Biochemist: The target is a bacterial MerR family transcriptional regulator: MKKYFTIGETAALLGVSTQTLRFYDKKSILKPGYTDNENGYRYYTFEQFHYIDRIKYLQKMNMSLSDIKTIMESGDKIN

The starting antibody Fv, numbered sequentially along each chain, is: VH: EVQLQESGPSLVKPSQTLSLTCSVTGDSITNNPWSWIRKFPGNKLEYMGYIDMEGDSEYHPSLKSRISITRDTSKNQYYLQLNSVTTEDTATYYCASGDGFVWGAGTTVTVSS VL: DIVLTQSPATLSVTPGDSVSLSCRASQSIESSLHWYQQKSHESPRLLIKYASTLESGIPSRFSGSGSGTDFTLSINSVETEDFGMYFCQQNEREPFTFGGGTKLEIK

Modelled complex:
């Protein structure tokens, strides 16, 4: 199994835009698993894909970005 | 399904401000980033910039000093302003979704005396 | 800025021919390369996303390949509706950029 995925590969697999993933990073909603120090490229892990899907879902339910960030940071169990 | 429609003047005089509106239906503009792209005579495409889900914008560096992309969430619209236009800004202007895969019909703007 | 160089600038073919269009990036964009078709007086239409994924509703005669810096759009057995402009676009690095286009025209 591939360990790291580029921002483009992640966007393709999850059906989100690369701008959305950059936005999540910029607002510290979800940071890349790894950022290359020399070229600045963002890499995501397979384990992060679930979090990206959750953020997408919460946004569609009109949850504020502040609340989404808080929930993601706390590891809160959402039902 | 998401649909985008550009509107605005087809003729703008040099040194004036070009102002365009994109009306979005089928999704809330707060759920995605949204872009402006233009196509020059001669088929050259330029990605001008986008507005993110919090209303903050990112611009192509060559346009940064004279471009503004804003939105009105109550109207589900986002806007392009391009200041100090010249004839070199004559192009067809498109709005597009943040996934980059849905485009408006385009609106042709001529900059001429 | 990442420069995308498309070649050839113009490709004249007869319906039924198979063709390949090239897009080369000035630095690696991995697989973040997308192909669009634009016919006269229409908006660009997405054909291929992420180098090789065929967009829903696009005929299977279109295919894409490549990664890194060298990318190819292939059309098996060109049909009359395929004539028009083809653009590549990258969104791996800001500012996002387009290639200069290839015109596919009837011979």
């Amino acid at each position: 199994m591939k360990k790291y995925f580029t921002i483009g590969e992640t966007a393709a697999l999850l059906g989100v835009s690369t701008q959305t993933l950059r936005f999540y990073d910029k607002k510290s909603i979800l940071k890349p698993g790894y950022t290359d120090n020399e070229n600045g490229y963002r890499y995501y892990t397979f384990e992060q894909f679930h979090y990206i899907d959750r953020i997408k879902y919460l946004q569609k339910m009109n949850m504020s970005l502040s609340d989404i960030k808080t929930i993601m940071e706390s590891g809160d169990k959402i039902n | 399904e998401v649909q985008l429609q550009e509107s605005g003047p087809s003729l703008v005089k040099p040194s004036q401000t070009l102002s365009l509106t994109c009306s979005v239906t089928g999704d809330s503009i707060t759920n995605n980033p949204w872009s402006w792209i233009r196509k020059f005579p001669g088929n050259k495409l330029e990605y001008m910039g986008y507005i993110d889900m919090e209303g903050d914008s990112e611009y192509h560096p060559s346009l940064k000093s004279r471009i503004s992309i804003t939105r009105d969430t109550s109207k589900n619209q986002y806007y392009l302003q391009l200041n100090s236009v010249t004839t070199e800004d004559t192009a067809t202007y498109y709005c597009a979704s943040g996934d980059g895969f849905v485009w408006g019909a385009g609106t042709t703007v001529t900059v001429s005396s | 800025d990442i420069v995308l160089t498309q070649s050839p600038a113009t490709l004249s073919v007869t319906p039924g021919d198979s063709v390949s269009l090239s897009c080369r990036a000035s630095q690696s964009i991995e697989s973040s390369l997308h192909w669009y078709q634009q016919k006269s007086h229409e908006s660009p239409r997405l054909l291929i996303k992420y180098a090789s994924t065929l967009e829903s509703g696009i005929p299977s005669r279109f295919s894409g390949s490549g990664s890194g810096t060298d990318f190819t759009l292939s059309i098996n057995s060109v049909e009359t509706e395929d004539f028009g402009m083809y653009f590549c676009q990258q969104n791996e690095r800001e500012p996002f950029t387009f290639g200069g286009g290839t015109k596919l025209e009837i011979k």

Structural biologist: All structures and binding outcomes here are computed predictions, not measurements.

Biochemist: The first round is VL Y50S/N91D. The tyrosine rests on target G8, A11 and A12, and the asparagine's backbone hydrogen-bonds to target T18. What happens?

Structural biologist: The pair is predicted to be neutral, so the parent sequence stays. The serine only grazes that helix, while the aspartate hydrogen-bonds to target T18 and, through its backbone, R22. New contacts may offset the lost aromatic packing.

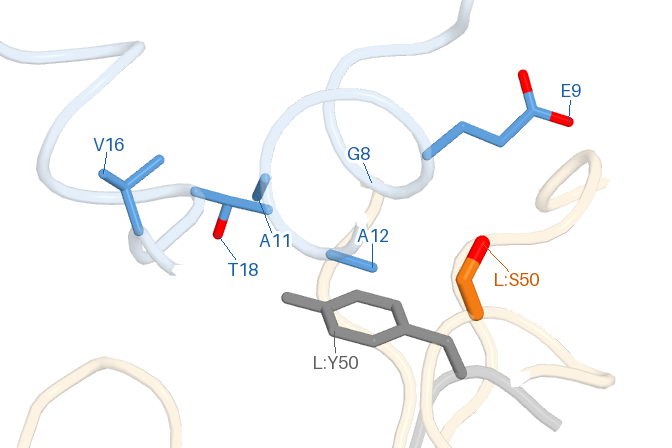
VL Y50S beside target G8, A11 and A12, with the old side chain gray, the new one orange and target residues blue. In every panel, a dashed line is a polar contact in that particular model; the discussion ignores those that don't recur across predictions.

Biochemist: What about VH Y50Q/D52E? The tyrosine touches target Q19; the aspartate meets target F23 and forms a salt bridge with K26.

Structural biologist: Predicted binding is far weaker, and both mutations are dropped. No reliable binding arrangement emerges, so contacts cannot explain the loss.

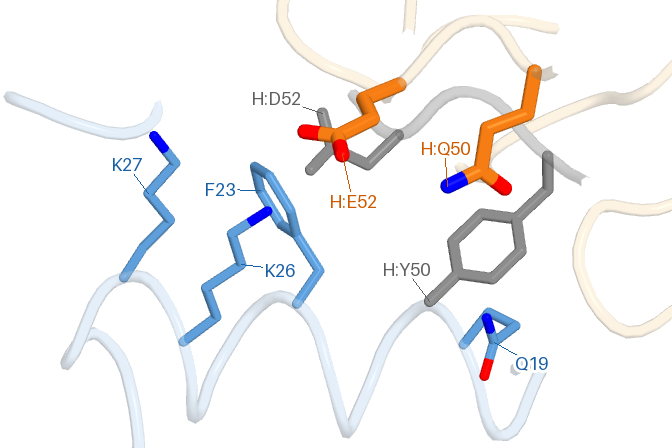
VH Y50Q/D52E near target Q19, F23 and K26.

Biochemist: Next is VH G98N with VL R93S. The glycine's backbone hydrogen-bonds to target Q19; the arginine bonds to the backbone of target N39 and lies against Y41.

Structural biologist: This scores far below the parent sequence and is discarded. The antibody's placement is uncertain. A side chain might crowd the glycine's close approach, but neither mutation is tested alone.

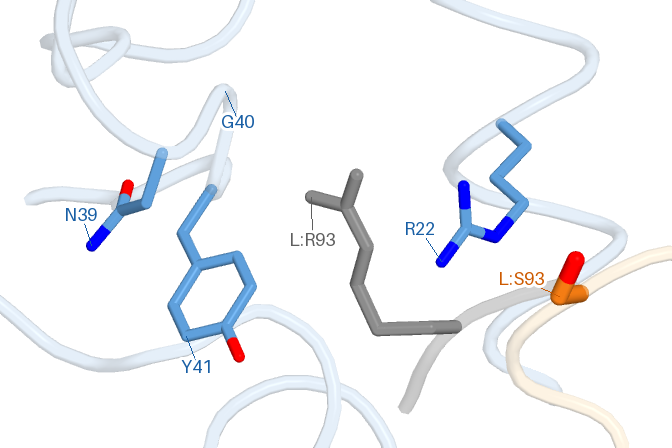
VL R93S with target R22, N39 and Y41.

Biochemist: And VL E30H/R93A? The glutamate touches target T6, and that same arginine reaches target N39 and Y41.

Structural biologist: A predicted gain makes this the new parent sequence. The histidine contacts both target T6 and Y41, while the alanine just brushes R22. VH D99 picks up target S17, and VL N91 loses its T18 bond. The histidine ring may take over the arginine's packing against the target tyrosine.

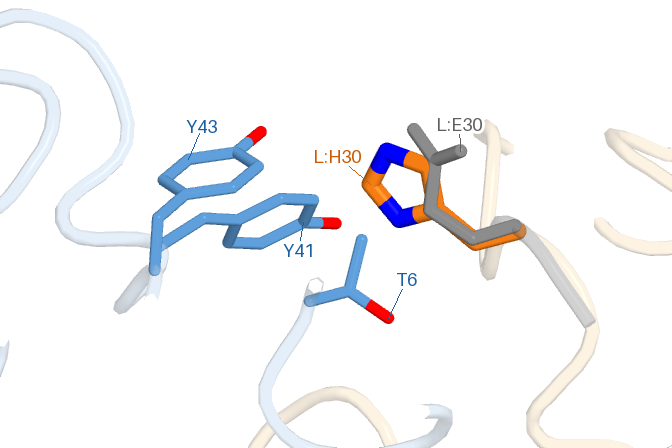
VL E30H beside target T6, Y41 and Y43.

Biochemist: VH Y50D/G98R changes two residues that contact target Q19. How does it fare?

Structural biologist: There is a large predicted loss, and the parent sequence stands. No dependable pose is available to inspect, though placing charges tightly around a neutral glutamine could be costly.

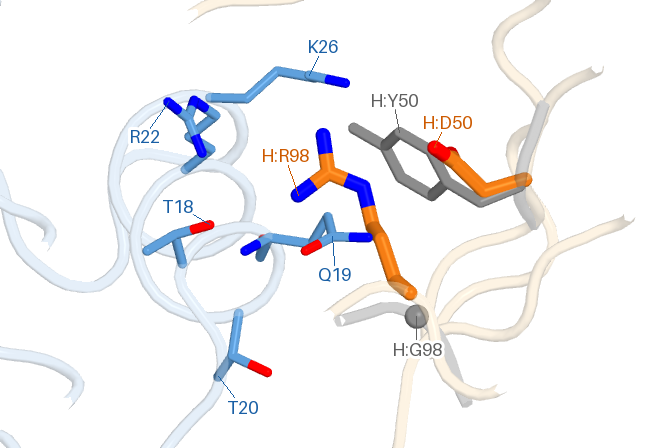
VH Y50D/G98R laid onto the earlier design's pose, near target T18, Q19 and K26.

Biochemist: Now take VH P33D/G98N with VL H30Y. The proline and glycine contact target Q19, and the histidine touches target T6 and Y41.

Structural biologist: The combination is predicted to be strongly deleterious and is set aside. Its binding geometry is unresolved. Replacing VH G98 is a recurring suspect, although the other mutations could contribute.

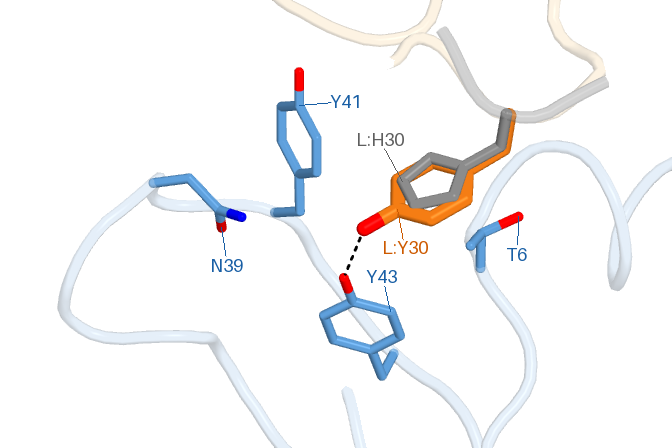
VL H30Y near target T6, N39 and Y41.

Biochemist: What does VH M53P with VL F96Y do? The methionine lies against target T20 and F23, the phenylalanine against target Q19 and R22.

Structural biologist: The modelled interface improves, and both carry forward. The proline keeps target F23, while VH P33 picks up T20. The tyrosine still touches target Q19 and adds hydrogen bonds to T18 and R22. Its hydroxyl plausibly suits this polar patch, though the credit cannot be separated.

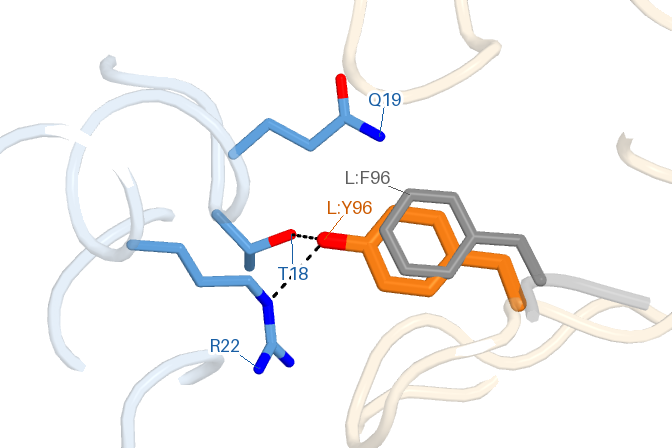
VL F96Y with target T18, Q19 and R22.

Biochemist: Then comes VL H30G/E94T. The histidine sits against target T6 and Y41, the glutamate against target R22.

Structural biologist: Predicted binding is weaker, so neither is kept. The threonine still meets target R22, but the glycine has no lasting contact. Losing the ring's packing probably outweighs hydrogen bonds gained elsewhere.

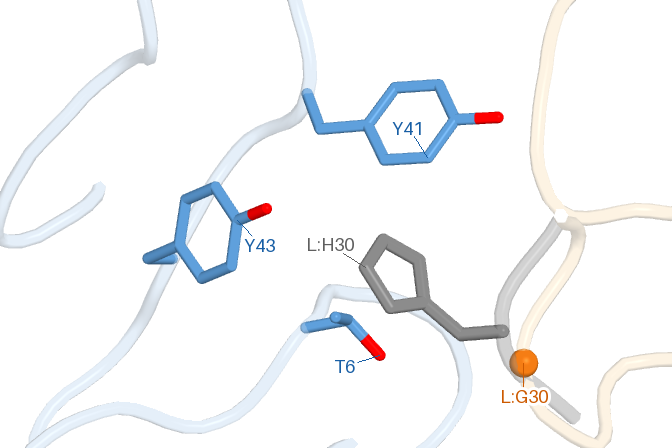
VL H30G beside target T6 and Y41.

Biochemist: How about VH Y50F with VL S32H? The tyrosine rests on target Q19, and the serine grazes target G8.

Structural biologist: It scores below the parent sequence, which stays. The phenylalanine retains target Q19; the histidine hydrogen-bonds to target T6 and the G8 backbone, and presses against I7 and G8. These richer contacts do not explain the loss.

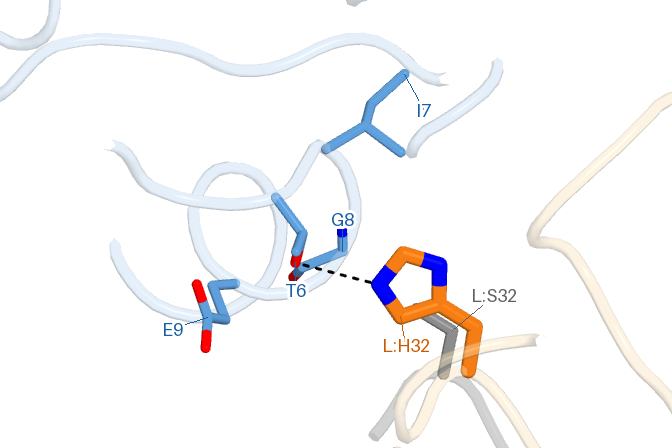
VL S32H with target T6, I7 and G8.

Biochemist: This round pairs VH N31L with VL P95N. The asparagine scarcely reaches target Q59, and the proline has no persistent target contact.

Structural biologist: Predicted binding is stronger, and both join the parent sequence. The leucine settles against target Q59, while VL N95 makes no stable contact. The backbones of VL N91 and VL E94 bond to target T18 and Q19 respectively; VH G98 loses its Q19 bond and VL Y96 its R22 bond. Added packing, a loop adjustment or both may be responsible.

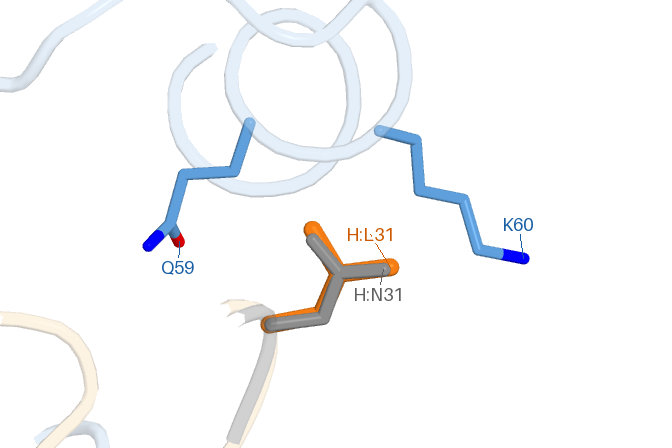
VH N31L beside target Q59 and K60.

Biochemist: What follows from VH D99Y with VL S28Y? The aspartate touches target S17, and the serine's backbone bonds to target Y41.

Structural biologist: The modelled interface deteriorates sharply, and the pair is dropped. VL Y28 keeps the backbone bond, but VH Y99 lies on target G15 and V16, bonding to the G15 backbone. VL N91 trades target T18 for R22. A bulky ring may fit poorly where the small acid sits.

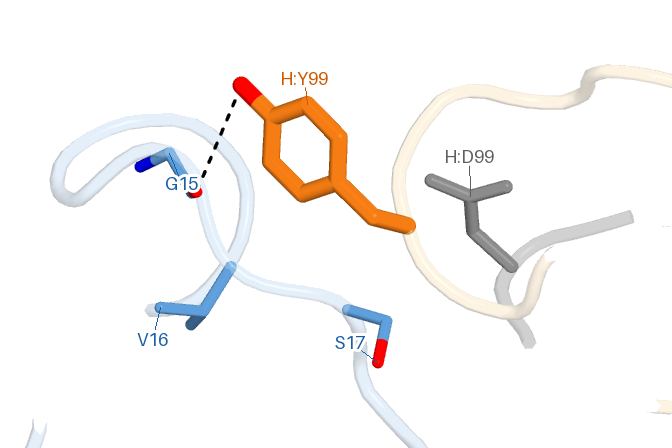
VH D99Y near target G15, V16 and S17, with the old binder laid onto the new pose.

Biochemist: And VL N91G/A93P? The asparagine's backbone bonds to target T18, and the alanine brushes target R22.

Structural biologist: A large predicted loss leaves the parent sequence unchanged. The glycine's backbone bonds to target R22 and the proline meets Y41. Despite gains elsewhere, VH Y50 loses a bond to target K26, and VL E94 loses its Q19 bond. Flexible glycine and rigid proline may together reshape the loop unfavorably.

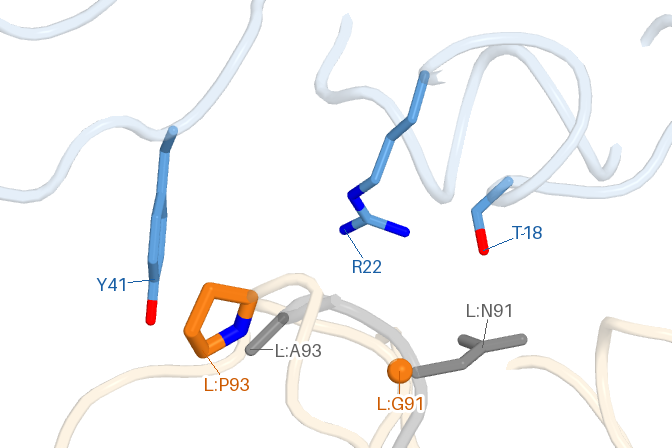
VL N91G/A93P with target T18, R22 and Y41.

Biochemist: Consider VH Y50G with VL N91I. The tyrosine contacts target Q19 and K26, and the asparagine has its backbone bond to target T18.

Structural biologist: Predicted binding is about the same, and neither is adopted. The glycine loses touch with the target, but the isoleucine packs against target T18, its backbone bonding to R22. VH D99 also gains hydrogen bonds to target T18. These may compensate, so the tyrosine is not indispensable here.

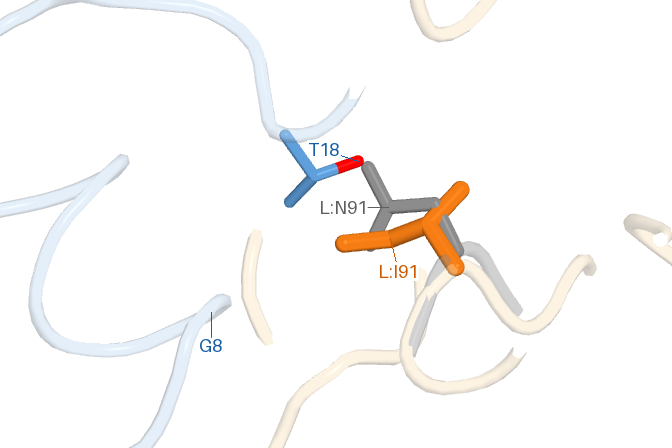
VL N91I beside target G8 and T18.

Biochemist: What of VH D99L with VL A93M? The aspartate sits against target S17, and the alanine skims target R22.

Structural biologist: This scores far below the parent sequence and is rejected. The leucine meets target V16 instead, and the methionine meets Y41. Again VH Y50 loses its K26 bond and VL E94 its Q19 bond. Removing the acid or enlarging the alanine could each disturb the fit.

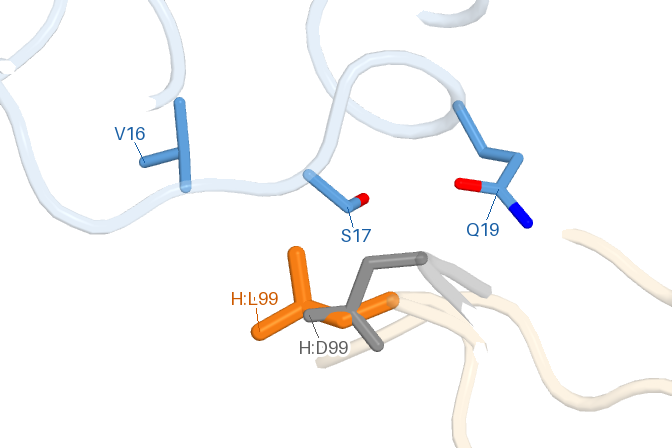
VH D99L near target V16, S17 and Q19.

Biochemist: Next is VH P53Y/D56A/G98Q. The proline touches target F23, the aspartate pairs with K27, and the glycine lightly contacts S17 and Q19.

Structural biologist: Predicted binding is much weaker, so none is retained. The tyrosine bonds to target T20 and spreads onto F23 and Q59, and the glutamine packs against S17 and Q19. However, VH L31 loses target Q59, and both VH 52 and VH 56 lose salt bridges to target K27. Lost charge pairing and crowding are plausible causes.

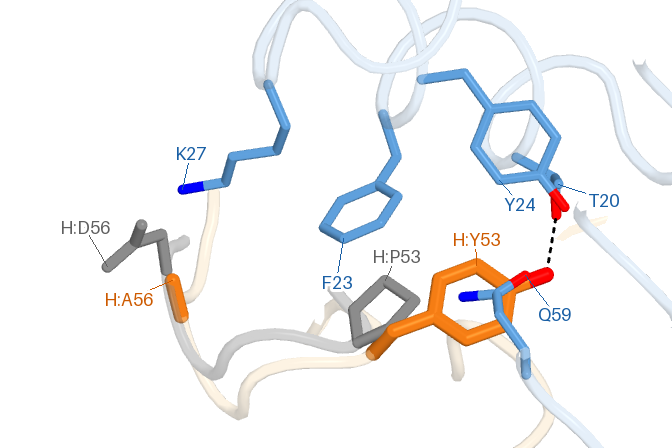
VH P53Y/D56A with target T20, F23, K27 and Q59.

Biochemist: How does VH E54F with VL E92M compare? The VH glutamate pairs with target K27 and touches F23 and L65. The VL glutamate touches target Y41, its backbone bonding to R22.

Structural biologist: It scores about level with the parent sequence, which remains. The phenylalanine rests on target K27, I29 and L65. The methionine keeps the backbone bond and contacts target T6, I7 and Y41. Extra nonpolar packing may balance the lost salt bridge.

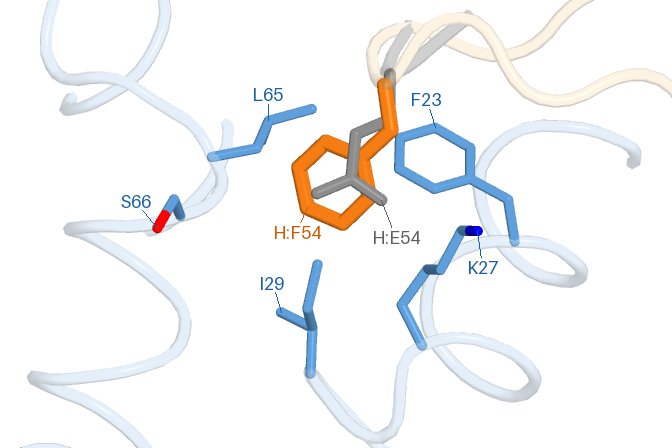
VH E54F near target F23, K27, I29 and L65.

Biochemist: What about VH P53E with VL I29V/E92I? The proline meets target F23, the isoleucine grazes target Y41, and the glutamate contacts R22 and Y41.

Structural biologist: Together they are predicted to be beneficial and enter the parent sequence. VH E53 keeps target F23 and adds a hydrogen bond to T20, while both VL positions preserve their contacts. VH P33 shifts from target T20 to S17, and VH D52 loses its K27 salt bridge. The new hydrogen bond may help, as may a nonpolar neighbor for target Y41, but neither is isolated.

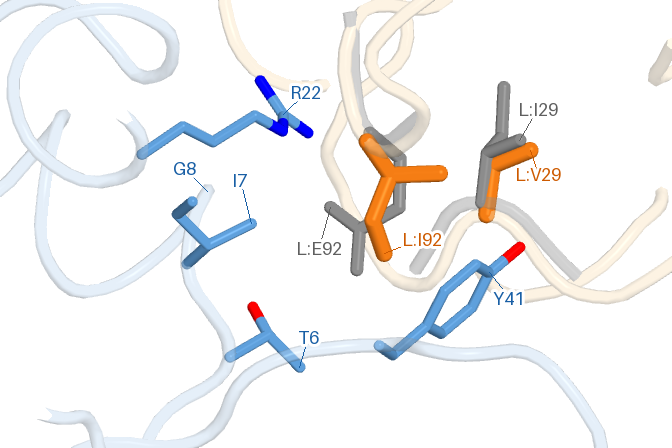
VL I29V/E92I beside target T6, R22 and Y41.

Biochemist: And VH D56N with VL N91H? The aspartate forms a salt bridge with target K27, and the asparagine's backbone bonds to target T18.

Structural biologist: The result is a predicted loss, so both are dropped. VH N56 only skims target K27, and VL H91 hardly reaches target T18 and R22. Packing against target S17 and G8 also recedes. Neutralizing the acid probably contributes, consistent with the round containing VH D56A.

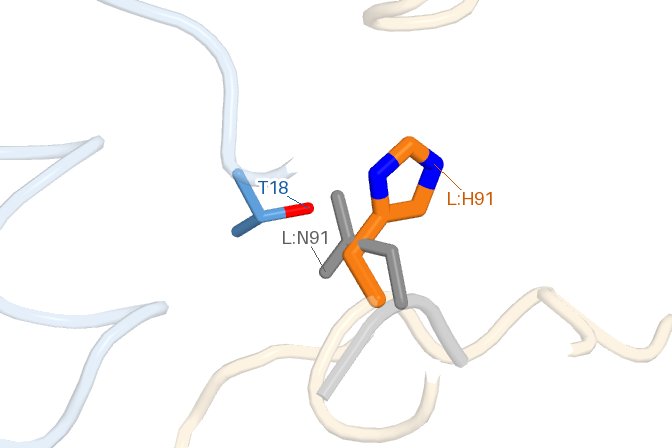
VL N91H beside target T18.

Biochemist: Which design comes out best overall?

Structural biologist: The parent sequence from round seventeen, which scores far above the start and has a confidently predicted interface. It carries VH N31L/M53E and VL I29V/E30H/E92I/R93A/P95N/F96Y: VH: EVQLQESGPSLVKPSQTLSLTCSVTGDSITLNPWSWIRKFPGNKLEYMGYIDEEGDSEYHPSLKSRISITRDTSKNQYYLQLNSVTTEDTATYYCASGDGFVWGAGTTVTVSS VL: DIVLTQSPATLSVTPGDSVSLSCRASQSVHSSLHWYQQKSHESPRLLIKYASTLESGIPSRFSGSGSGTDFTLSINSVETEDFGMYFCQQNIAENYTFGGGTKLEIK

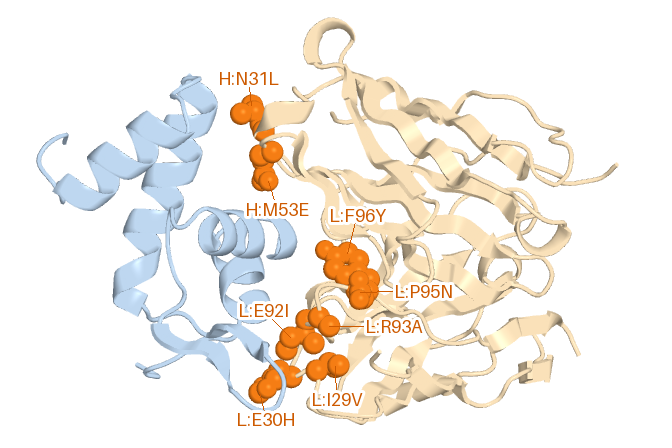
The whole final complex, with the target pale blue, the binder pale orange and side chains that differ from the start as orange spheres.

Biochemist: So what does this target want from a binder?

Structural biologist: The predictions favor a close, polar fit around target S17 through R22. VH P33, VH Y47, VH Y50 and VL Y96 surround target Q19, and VL Y96 also hydrogen-bonds to T18. The backbones of VL 91, 92 and 94 supply further bonds, so loop shape probably matters alongside side-chain chemistry.

They also favor acids facing the target's lysines: VH E54 and VH D56 for K27, and VH E58 and VL E94 for K26. VH E53 offers target T20 a hydrogen bond while lying against F23. Toward the edges, the preferred design packs a ring at VL 30 and a nonpolar side chain at VL 92 against target Y41, and leucine at VH 31 against target Q59 and K60.

The predictions argue against adding a side chain at VH G98, putting bulky residues at VH D99, neutralizing VH D56 or replacing VL A93 with proline or methionine. Every round combines mutations, so these preferences remain inferences, and extra contacts alone do not ensure stronger predicted binding.